Side-chain swaps in an antibody Fv against a DUF2285 protein

The target is a DUF2285 domain-containing protein from the Rhizobium/Agrobacterium group. Its site combines helices and loops, with nonpolar side chains lying among charged and polar ones.

Target sequence: MSDKLFSTRDEPLASEDLAVCRRVHEALCKRLDIDRSSEEAHRLGALIIELYRQGVHDETQLCLLAGGKQG

Starting design: VH: EVQLVQSGAEVKKPGASVKVSCKASGYTFGILAYHWVRQAPGQGLEWIGYIDLLTGDITYARKFQGRVTMTADTSTSTVYMELSSLRSEDTAVYYCARSPFLLGPFLLYWGQGTLVTVSS VL: DVQVTQSPSSLSASVGDRVTITCRSSQSLLNSDGINMLSWYLHKPGKAPQLLIYEASNRASGVPDRFSGSGSGTDFTLTISSLQPEDFATYYCQQVYETPYTFGQGTKVEIK

Computed backbone of the complex, before any changes:
């Protein structure tokens, strides 16, 4: 197991990365009728960032993965 | 449920330093911004600064620049604010607060507050 | 720094009254996305502040609908349509347009 991978997984996001995540979050909250100040919106935002940090940078893919896992 | 639990009250002499802790519970510690706000007796709320764990940005109000340091320990999900060169006017309740993810800098969750008393 | 000034500093009111508090900013708080970067908080002695309104007019989750925010640019208003016993508190606006994120001086709403 490589310590390097775990030590860099939480690198800061640049402003353009944040802009992608914000757009996806806003679009999903609107589509799913989620109050932006709710715990549900917060959990959705965390999921979007996690997917982004794992390499999913495409807005369409983020929306699909974060929004499509509704049980 | 998200909770912000702060360290207990402190009594300090002028010239000393104080380090207040704020332990976050929940699943999102490392992607949030944590703000510190204080209220001196008989006064209003005063913003001190923030530490943004998602972007790495740390920003202090000019009034506190040079005396305040904000840090985080991801292993314990704890943020800290240290204020040095304490004066009697630093007597206040110190709050940590958390902004919601991706929605801008509004303070949705607050710690219970930590009273810091600076007296000779 | 951006300054925000509240009016009035204090007021006395009865349960059921309509209460209006204003917040004036030294510069426009309207950002490039057309969003007013202003928040309103309620604060009671011995308790942490509570977010009421974000982005000038959006009610935070769980906040009763008797609270409303309005205004744009430099002039903002918090309205409590029918004051309840639990609403006697000090109210703060906060600009979040640019750091330092300054608070207004507060408006104390008292019974009577």
């Amino acid at each position: 197991m490589s310590d390097k991978l775990f030590s860099t997984r939480d690198e800061p996001l640049a402003s353009e990365d944040l802009a992608v995540c914000r757009r996806v979050h806003e679009a999903l909250c609107k589509r799913l009728d989620i109050d932006r100040s709710s715990e549900e919106a917060h959990r959705l935002g965390a999921l979007i960032i996690e997917l982004y940090r794992q390499g999913v940078h495409d807005e369409t893919q983020l929306c699909l993965l974060a929004g499509g896992k509704q049980g | 449920e998200v909770q912000l639990v702060q360290s207990g009250a402190e009594v300090k002499k002028p010239g000393a330093s104080v380090k207040v802790s704020c332990k976050a519970s929940g699943y999102t510690f490392g992607i949030l911004a944590y703000h510190w706000v204080r209220q001196a007796p008989g006064q209003g709320l005063e913003w001190i600064g923030y530490i943004d764990l998602l972007t790495g940005d740390i920003t202090y109000a000019r009034k506190f620049q040079g005396r305040v340091t904000m840090t985080a320990d991801t292993s314990t999900s704890t943020v800290y604010m240290e204020l040095s060169s304490l004066r009697s006017e630093d007597t206040a309740v110190y709050y940590c607060a958390r902004s919601p993810f991706l929605l801008g800098p509004f303070l949705l969750y607050w710690g219970q507050g930590t009273l810091v008393t600076v007296s000779s | 720094d951006v300054q925000v000034t509240q009016s009035p500093s204090s007021l006395s009111a009865s349960v059921g009254d309509r209460v209006t508090i204003t917040c004036r900013s030294s510069q426009s708080l309207l950002n490039s996305d057309g969003i007013n970067m202003l928040s309103w908080y309620l604060h009671k002695p011995g308790k942490a502040p509570q977010l009421l309104i974000y982005e000038a007019s959006n009610r935070a989750s769980g906040v009763p609908d008797r609270f409303s925010g309005s205004g744009s640019g430099t002039d903002f208003t918090l309205t409590i349509s029918s004051l309840q016993p639990e609403d006697f508190a000090t109210y703060y606006c906060q600009q979040v347009y640019e750091t330092p994120y300054t608070f207004g001086q507060g408006t104390k709403v008292e019974i009577k």

Every structure here is modelled, and every outcome comes from computation rather than measurement. Numbering is sequential along each chain. Binder residues carry the label VH or VL; unlabelled residues are the target's.

1. The first candidate has tryptophan in place of VH Tyr27, isoleucine in place of VH Leu108 and asparagine in place of VL Tyr54. VH Tyr27, in CDR-H1, hydrogen-bonds to Glu39 and lies against His42 and Arg43; VH Leu108, in CDR-H3, grazes Ser37, where framework VL Tyr54 rests. Predicted binding is reduced relative to the start. No reliable pose emerges, so contacts cannot explain the loss.

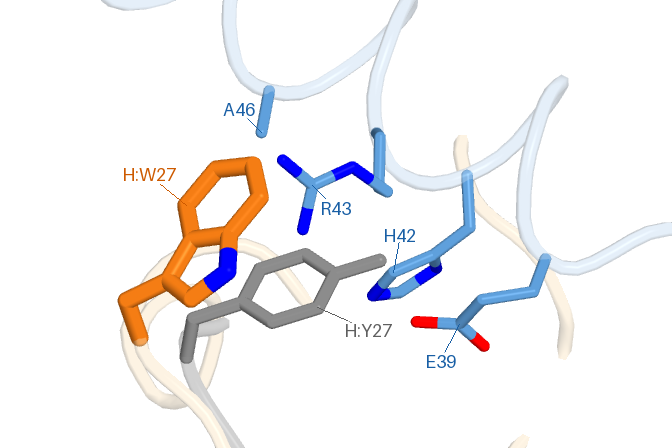
Tryptophan (orange) in place of VH Tyr27 (gray), with target residues Glu39, His42 and Arg43 (blue). In every panel, a dashed line is a polar contact in that particular model; the text counts only contacts that most of the models share.

2. Serine goes in place of VH Thr28, a CDR-H1 residue that brushes Ala46. Predicted binding is essentially unchanged. Serine only skims His42 and Ala46, suggesting that threonine's methyl group contributes little.

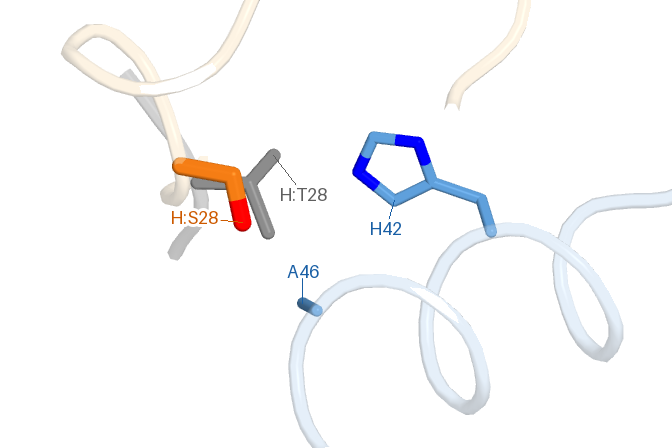
Serine in place of VH Thr28, with His42 and Ala46.

3. Lysine stands in place of VH Tyr27, the partner of Glu39, His42 and Arg43. This candidate is predicted to bind about as well as the start, which is retained. Lysine finds no lasting contact, and VH Glu1 approaches the like-charged Glu39. The contacts do not explain why this is tolerated.

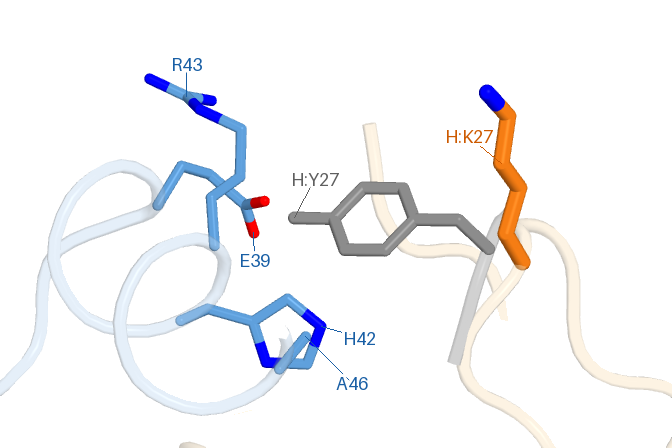
Lysine in place of VH Tyr27, with Glu39, His42 and Arg43.

4. Aspartate goes in place of VH Leu32, which grazes His42 from CDR-H1. The swap is predicted to strengthen binding greatly, giving the best design so far. Aspartate makes no steady contact itself, but VH Val2 gains packing and a backbone hydrogen bond with Glu39, which loses its bond to VH Tyr27. VH Leu108 also settles against His42. The benefit may be indirect, through the seating of nearby loops.

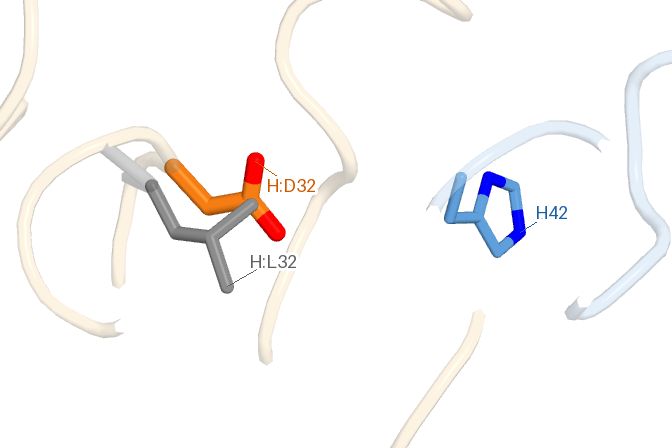
Aspartate in place of VH Leu32, with His42.

5. With VH Asp32 carried forward, this candidate adds asparagine in place of VH Gly30, aspartate in place of VH Leu54 and isoleucine in place of VH Leu103. The glycine brushes Arg53. VH Leu54, in CDR-H2, bonds backbone to backbone with Leu13 and lies against Leu13 and Ile49; VH Leu103, in CDR-H3, covers Arg36 and Ser37. Predicted binding falls sharply. Aspartate keeps the backbone bond but loses the packing, isoleucine retains only Arg36, and asparagine skims Asp10 and Arg53. Charge beside a nonpolar patch is a plausible cost, though no swap is isolated.

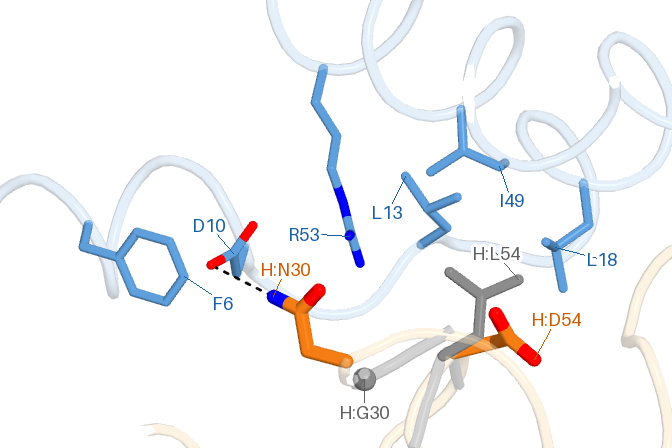
Aspartate in place of VH Leu54 and asparagine in place of VH Gly30, with Asp10, Leu13, Ile49 and Arg53.

6. Phenylalanine goes in place of VH Leu103, against Arg36 and Ser37. Predicted binding holds level, and leucine stays. The ring keeps both contacts, suggesting that another large nonpolar group can serve. The pose shifts, however: VH Leu54 loses Leu13 and Ile49, while VH Ile31 picks up Ile49.

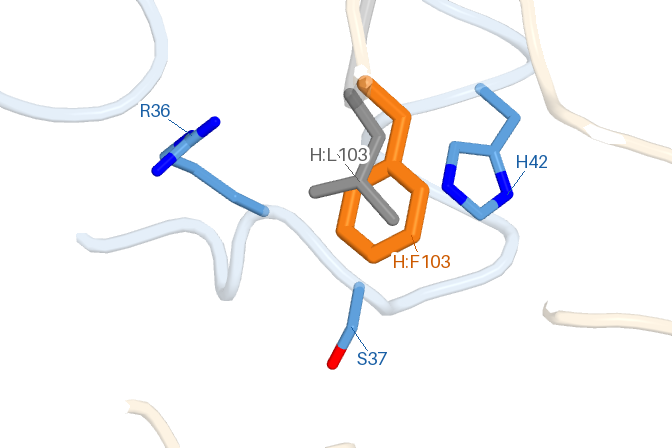
Phenylalanine in place of VH Leu103, with Arg36 and Ser37, the old binder overlaid on the new pose.

7. Glutamine stands in place of VH Tyr27, which now rests on His42. This candidate is predicted to bind worse than the best design so far. Glutamine has no stable partner. VH Thr28 and VH Asp32 gain hydrogen bonds to His42, but VH Val2 and VH Leu108 lose the packing gained in candidate 4. Since lysine is tolerated before that packing appears, the ring's value may depend on its surroundings.

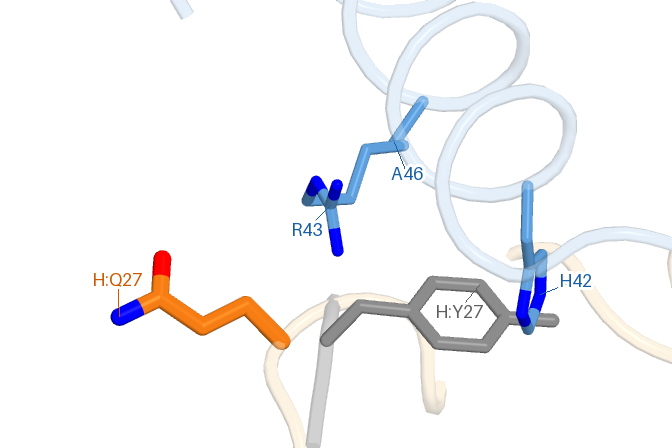
Glutamine in place of VH Tyr27, with His42, Arg43 and Ala46.

8. Valine goes in place of VH Leu108, which lies against Ser37 and His42. Predicted binding is about the same, and the swap is not kept. The shorter side chain still reaches His42, so its contact with Ser37 seems dispensable.

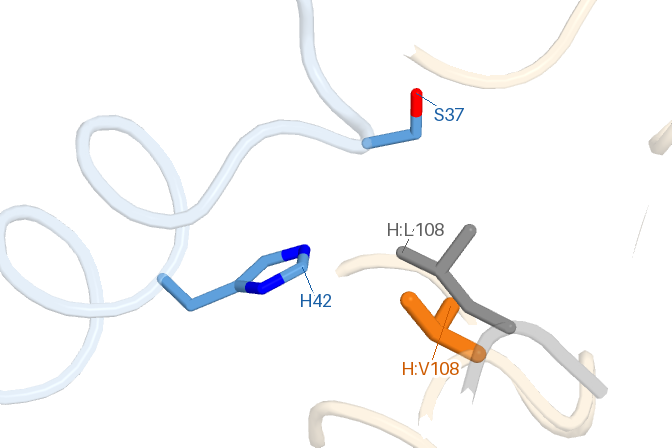
Valine in place of VH Leu108, with Ser37 and His42.

9. This candidate has asparagine in place of VH Pro100, lysine in place of VL Tyr54 and alanine in place of VL Ser61. The CDR-H3 proline meets His42 and the tyrosine meets Ser37; the CDR-L2 serine lies against Ser37 and Ser38, with a backbone hydrogen bond to Ser37. The candidate is far less likely to bind, by the model. Without a dependable pose the cause is uncertain, although losing proline's rigidity or tyrosine's broad surface could matter.

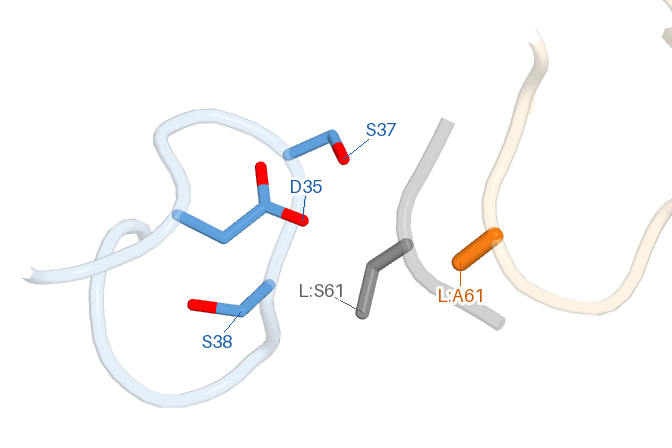
Alanine in place of VL Ser61, with Asp35, Ser37 and Ser38.

10. Here leucine goes in place of VH Gly30, leucine in place of VL Arg59 and threonine in place of VL Ser61. The glycine grazes Arg53, the CDR-L2 arginine grazes Ser37, and the serine holds Ser37 and Ser38. Together the swaps are predicted to weaken binding. Yet VH Leu30 meets Asp10, VL Leu59 skims Asp35 and Ser37, and threonine hydrogen-bonds to Asp35, Ser37 and the Ser38 backbone. Lost packing of VH Val2 with Glu39 and VH Leu108 with His42 may outweigh these gains.

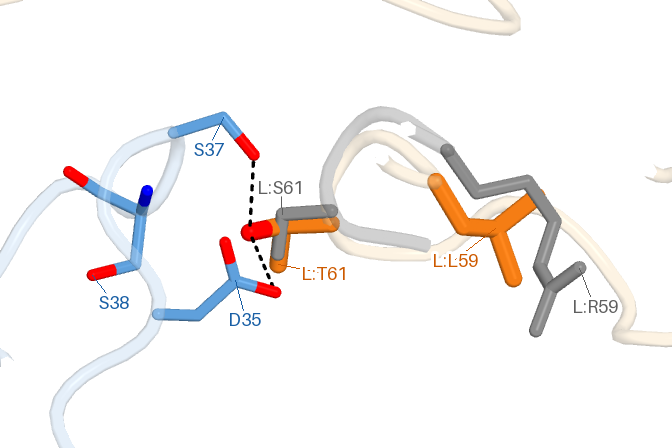
Threonine in place of VL Ser61 and leucine in place of VL Arg59, with Asp35, Ser37 and Ser38.

11. Serine stands in place of VH Leu103, over Arg36 and Ser37. Predicted binding is greatly reduced. Serine keeps contact with Arg36 and adds backbone hydrogen bonds there, but leaves Ser37. Meanwhile VH Val2 loses Glu39 and VH Pro100 loses His42. Given that phenylalanine is tolerated, this position probably needs nonpolar bulk.

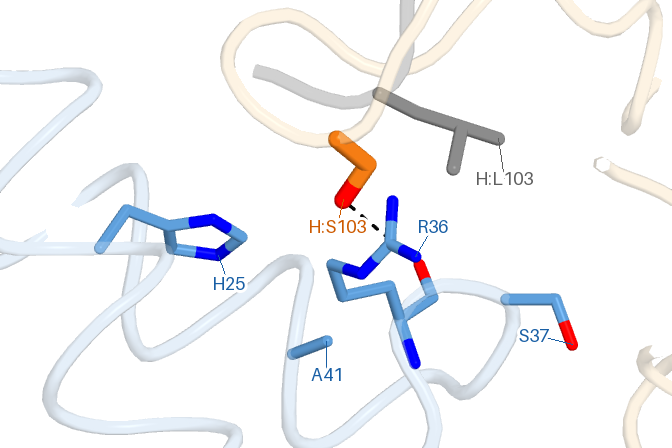
Serine in place of VH Leu103, with Arg36 and Ser37.

12. Phenylalanine goes in place of VH Leu102, which contacts Cys21, Arg22, His25 and Gly45 from CDR-H3. Predicted binding is improved, making this the best design so far. The ring lies against His25, Ala41, His42 and Gly45, while VH Phe101 takes up Cys21. Small alanine and glycine residues leave room on a helix surface, which a flat ring likely fills well.

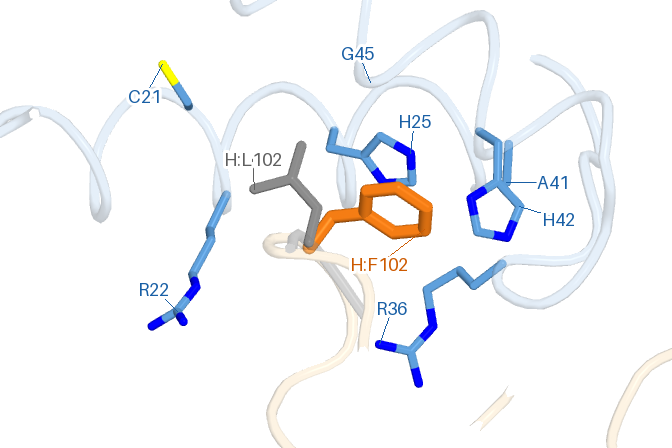
Phenylalanine in place of VH Leu102, with His25, Ala41, His42 and Gly45.

13. On that design, glycine goes in place of VH Thr28, which brushes Ala46. Predicted binding hardly moves, so threonine stays. Glycine only skims His42; VH Asp32 gains packing there as VH Tyr27 and VH Tyr109 lose it. As with serine, the position appears peripheral.

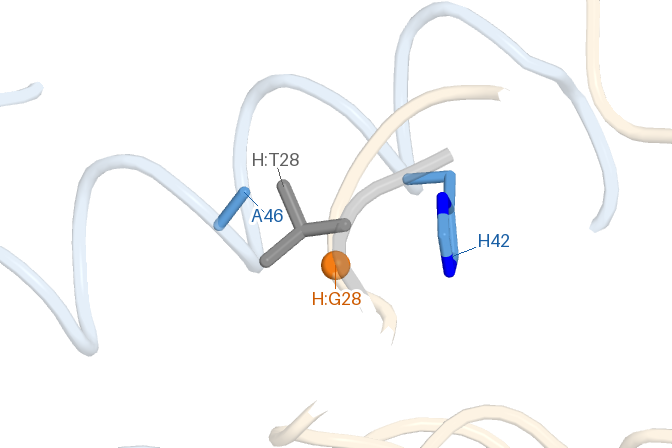
Glycine in place of VH Thr28, with His42 and Ala46.

14. This candidate combines glycine in place of VH Thr28, glutamine in place of VH Gly56 and tyrosine in place of VH Phe102. The threonine grazes Ala46, the CDR-H2 glycine grazes Pro12, and the phenylalanine meets His25, Ala41, His42 and Gly45. It is predicted to bind better and becomes the best design so far, with all three swaps kept. Glutamine lies against Phe6 and Pro12 and hydrogen-bonds to the Asp10 backbone, while VH Ile51 and VH Leu53 also reach Phe6. Tyrosine preserves the ring contacts and bonds to the His42 backbone; VH Gly28 stays marginal. Either new polar anchor could help, but their contributions cannot be separated.

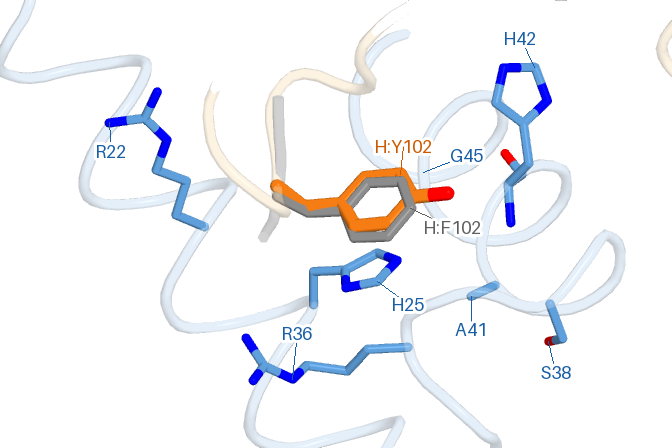
Tyrosine in place of VH Phe102, with His25, Ala41, His42 and Gly45.

15. Tryptophan stands in place of VH Phe101, a CDR-H3 residue touching Leu18, Cys21, Arg22, Gly45 and Ile49, with a backbone hydrogen bond to Arg22. Predicted binding is about unchanged, and phenylalanine stays. Tryptophan adds His25 and Ile48 and exchanges the Arg22 bond for one to the Gly45 backbone. Losses elsewhere, including the backbone bond between VH Ala72 and Ser7, may cancel the gain.

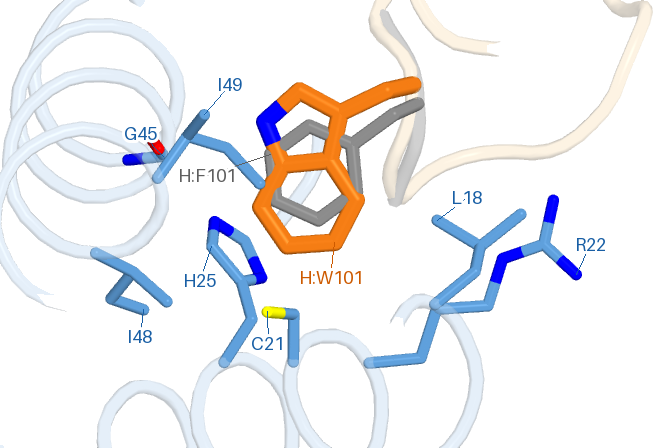
Tryptophan in place of VH Phe101, with Leu18, Arg22, His25, Gly45 and Ile48.

16. This candidate has tryptophan in place of VH Leu54, valine in place of VH Gln56 and isoleucine in place of VH Tyr109. The leucine holds Leu13 and Ile49, the glutamine holds Phe6, Asp10 and Pro12, and the CDR-H3 tyrosine brushes Ser37, Ser38, Glu39 and His42. It is predicted to bind far worse. In a shifted pose, tryptophan meets Leu18 without the Leu13 backbone bond, valine merely grazes Leu5, and isoleucine has no steady partner. Hydrogen bonds to Glu39 and His42 disappear elsewhere. A disrupted CDR-H2 fit is plausible, though no single swap can be blamed.

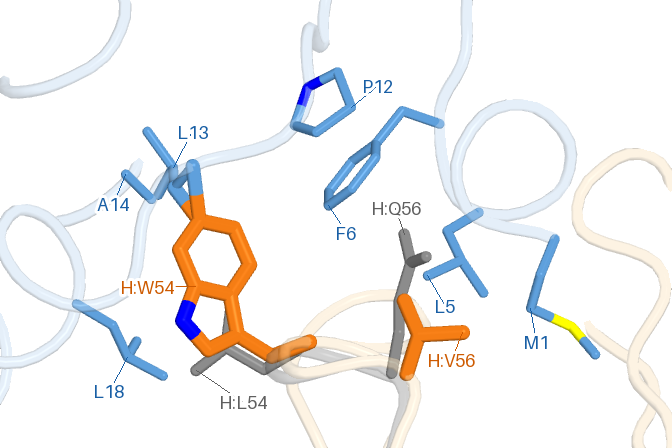
Tryptophan in place of VH Leu54 and valine in place of VH Gln56, with Leu5, Phe6, Pro12, Leu13 and Leu18, the old binder overlaid on the new pose.

The best design overall is candidate 14, carrying VH Gly28, VH Asp32, VH Gln56 and VH Tyr102. It is predicted to bind far better than the start, with a confidently modelled interface.

Final design: VH: EVQLVQSGAEVKKPGASVKVSCKASGYGFGIDAYHWVRQAPGQGLEWIGYIDLLTQDITYARKFQGRVTMTADTSTSTVYMELSSLRSEDTAVYYCARSPFYLGPFLLYWGQGTLVTVSS VL: DVQVTQSPSSLSASVGDRVTITCRSSQSLLNSDGINMLSWYLHKPGKAPQLLIYEASNRASGVPDRFSGSGSGTDFTLTISSLQPEDFATYYCQQVYETPYTFGQGTKVEIK

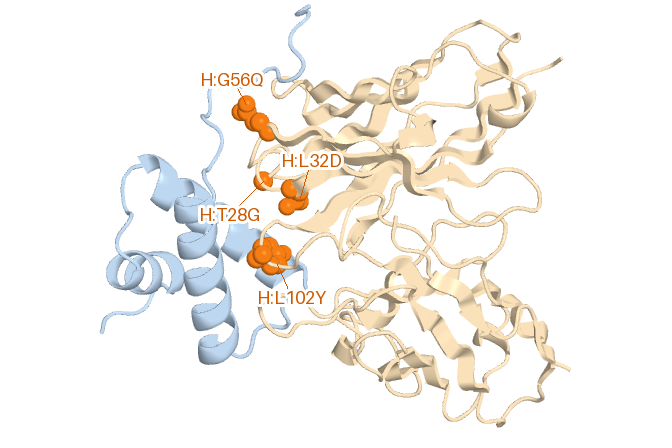
The final complex, with the target pale blue, the binder pale orange and side chains that differ from the start as orange spheres.

Against the target's helices, the predictions favor aromatic rings at VH positions 101 and 102. They also favor aspartate over leucine at VH position 32, the largest single-swap gain; in the final model it hydrogen-bonds to His42. The loop around Arg36 and Ser37 suits a large nonpolar residue at VH position 103, alongside VL Tyr54, VL Ser61 and a salt bridge from VL Glu55 to Arg36. Along the target's N-terminal stretch, the favored design pairs backbones through VH Leu54, VH Ala72 and VH Thr74, and surrounds Phe6 with VH Gln56 and nonpolar CDR-H2 side chains.

The predictions disfavor serine at VH position 103 and glutamine at VH position 27, and, less conclusively, combinations that put charge or extra bulk at VH position 54 or replace VL Tyr54. Added hydrogen bonds tend to bring no predicted gain when the packing around Ser37, Glu39 and His42 is lost without replacement.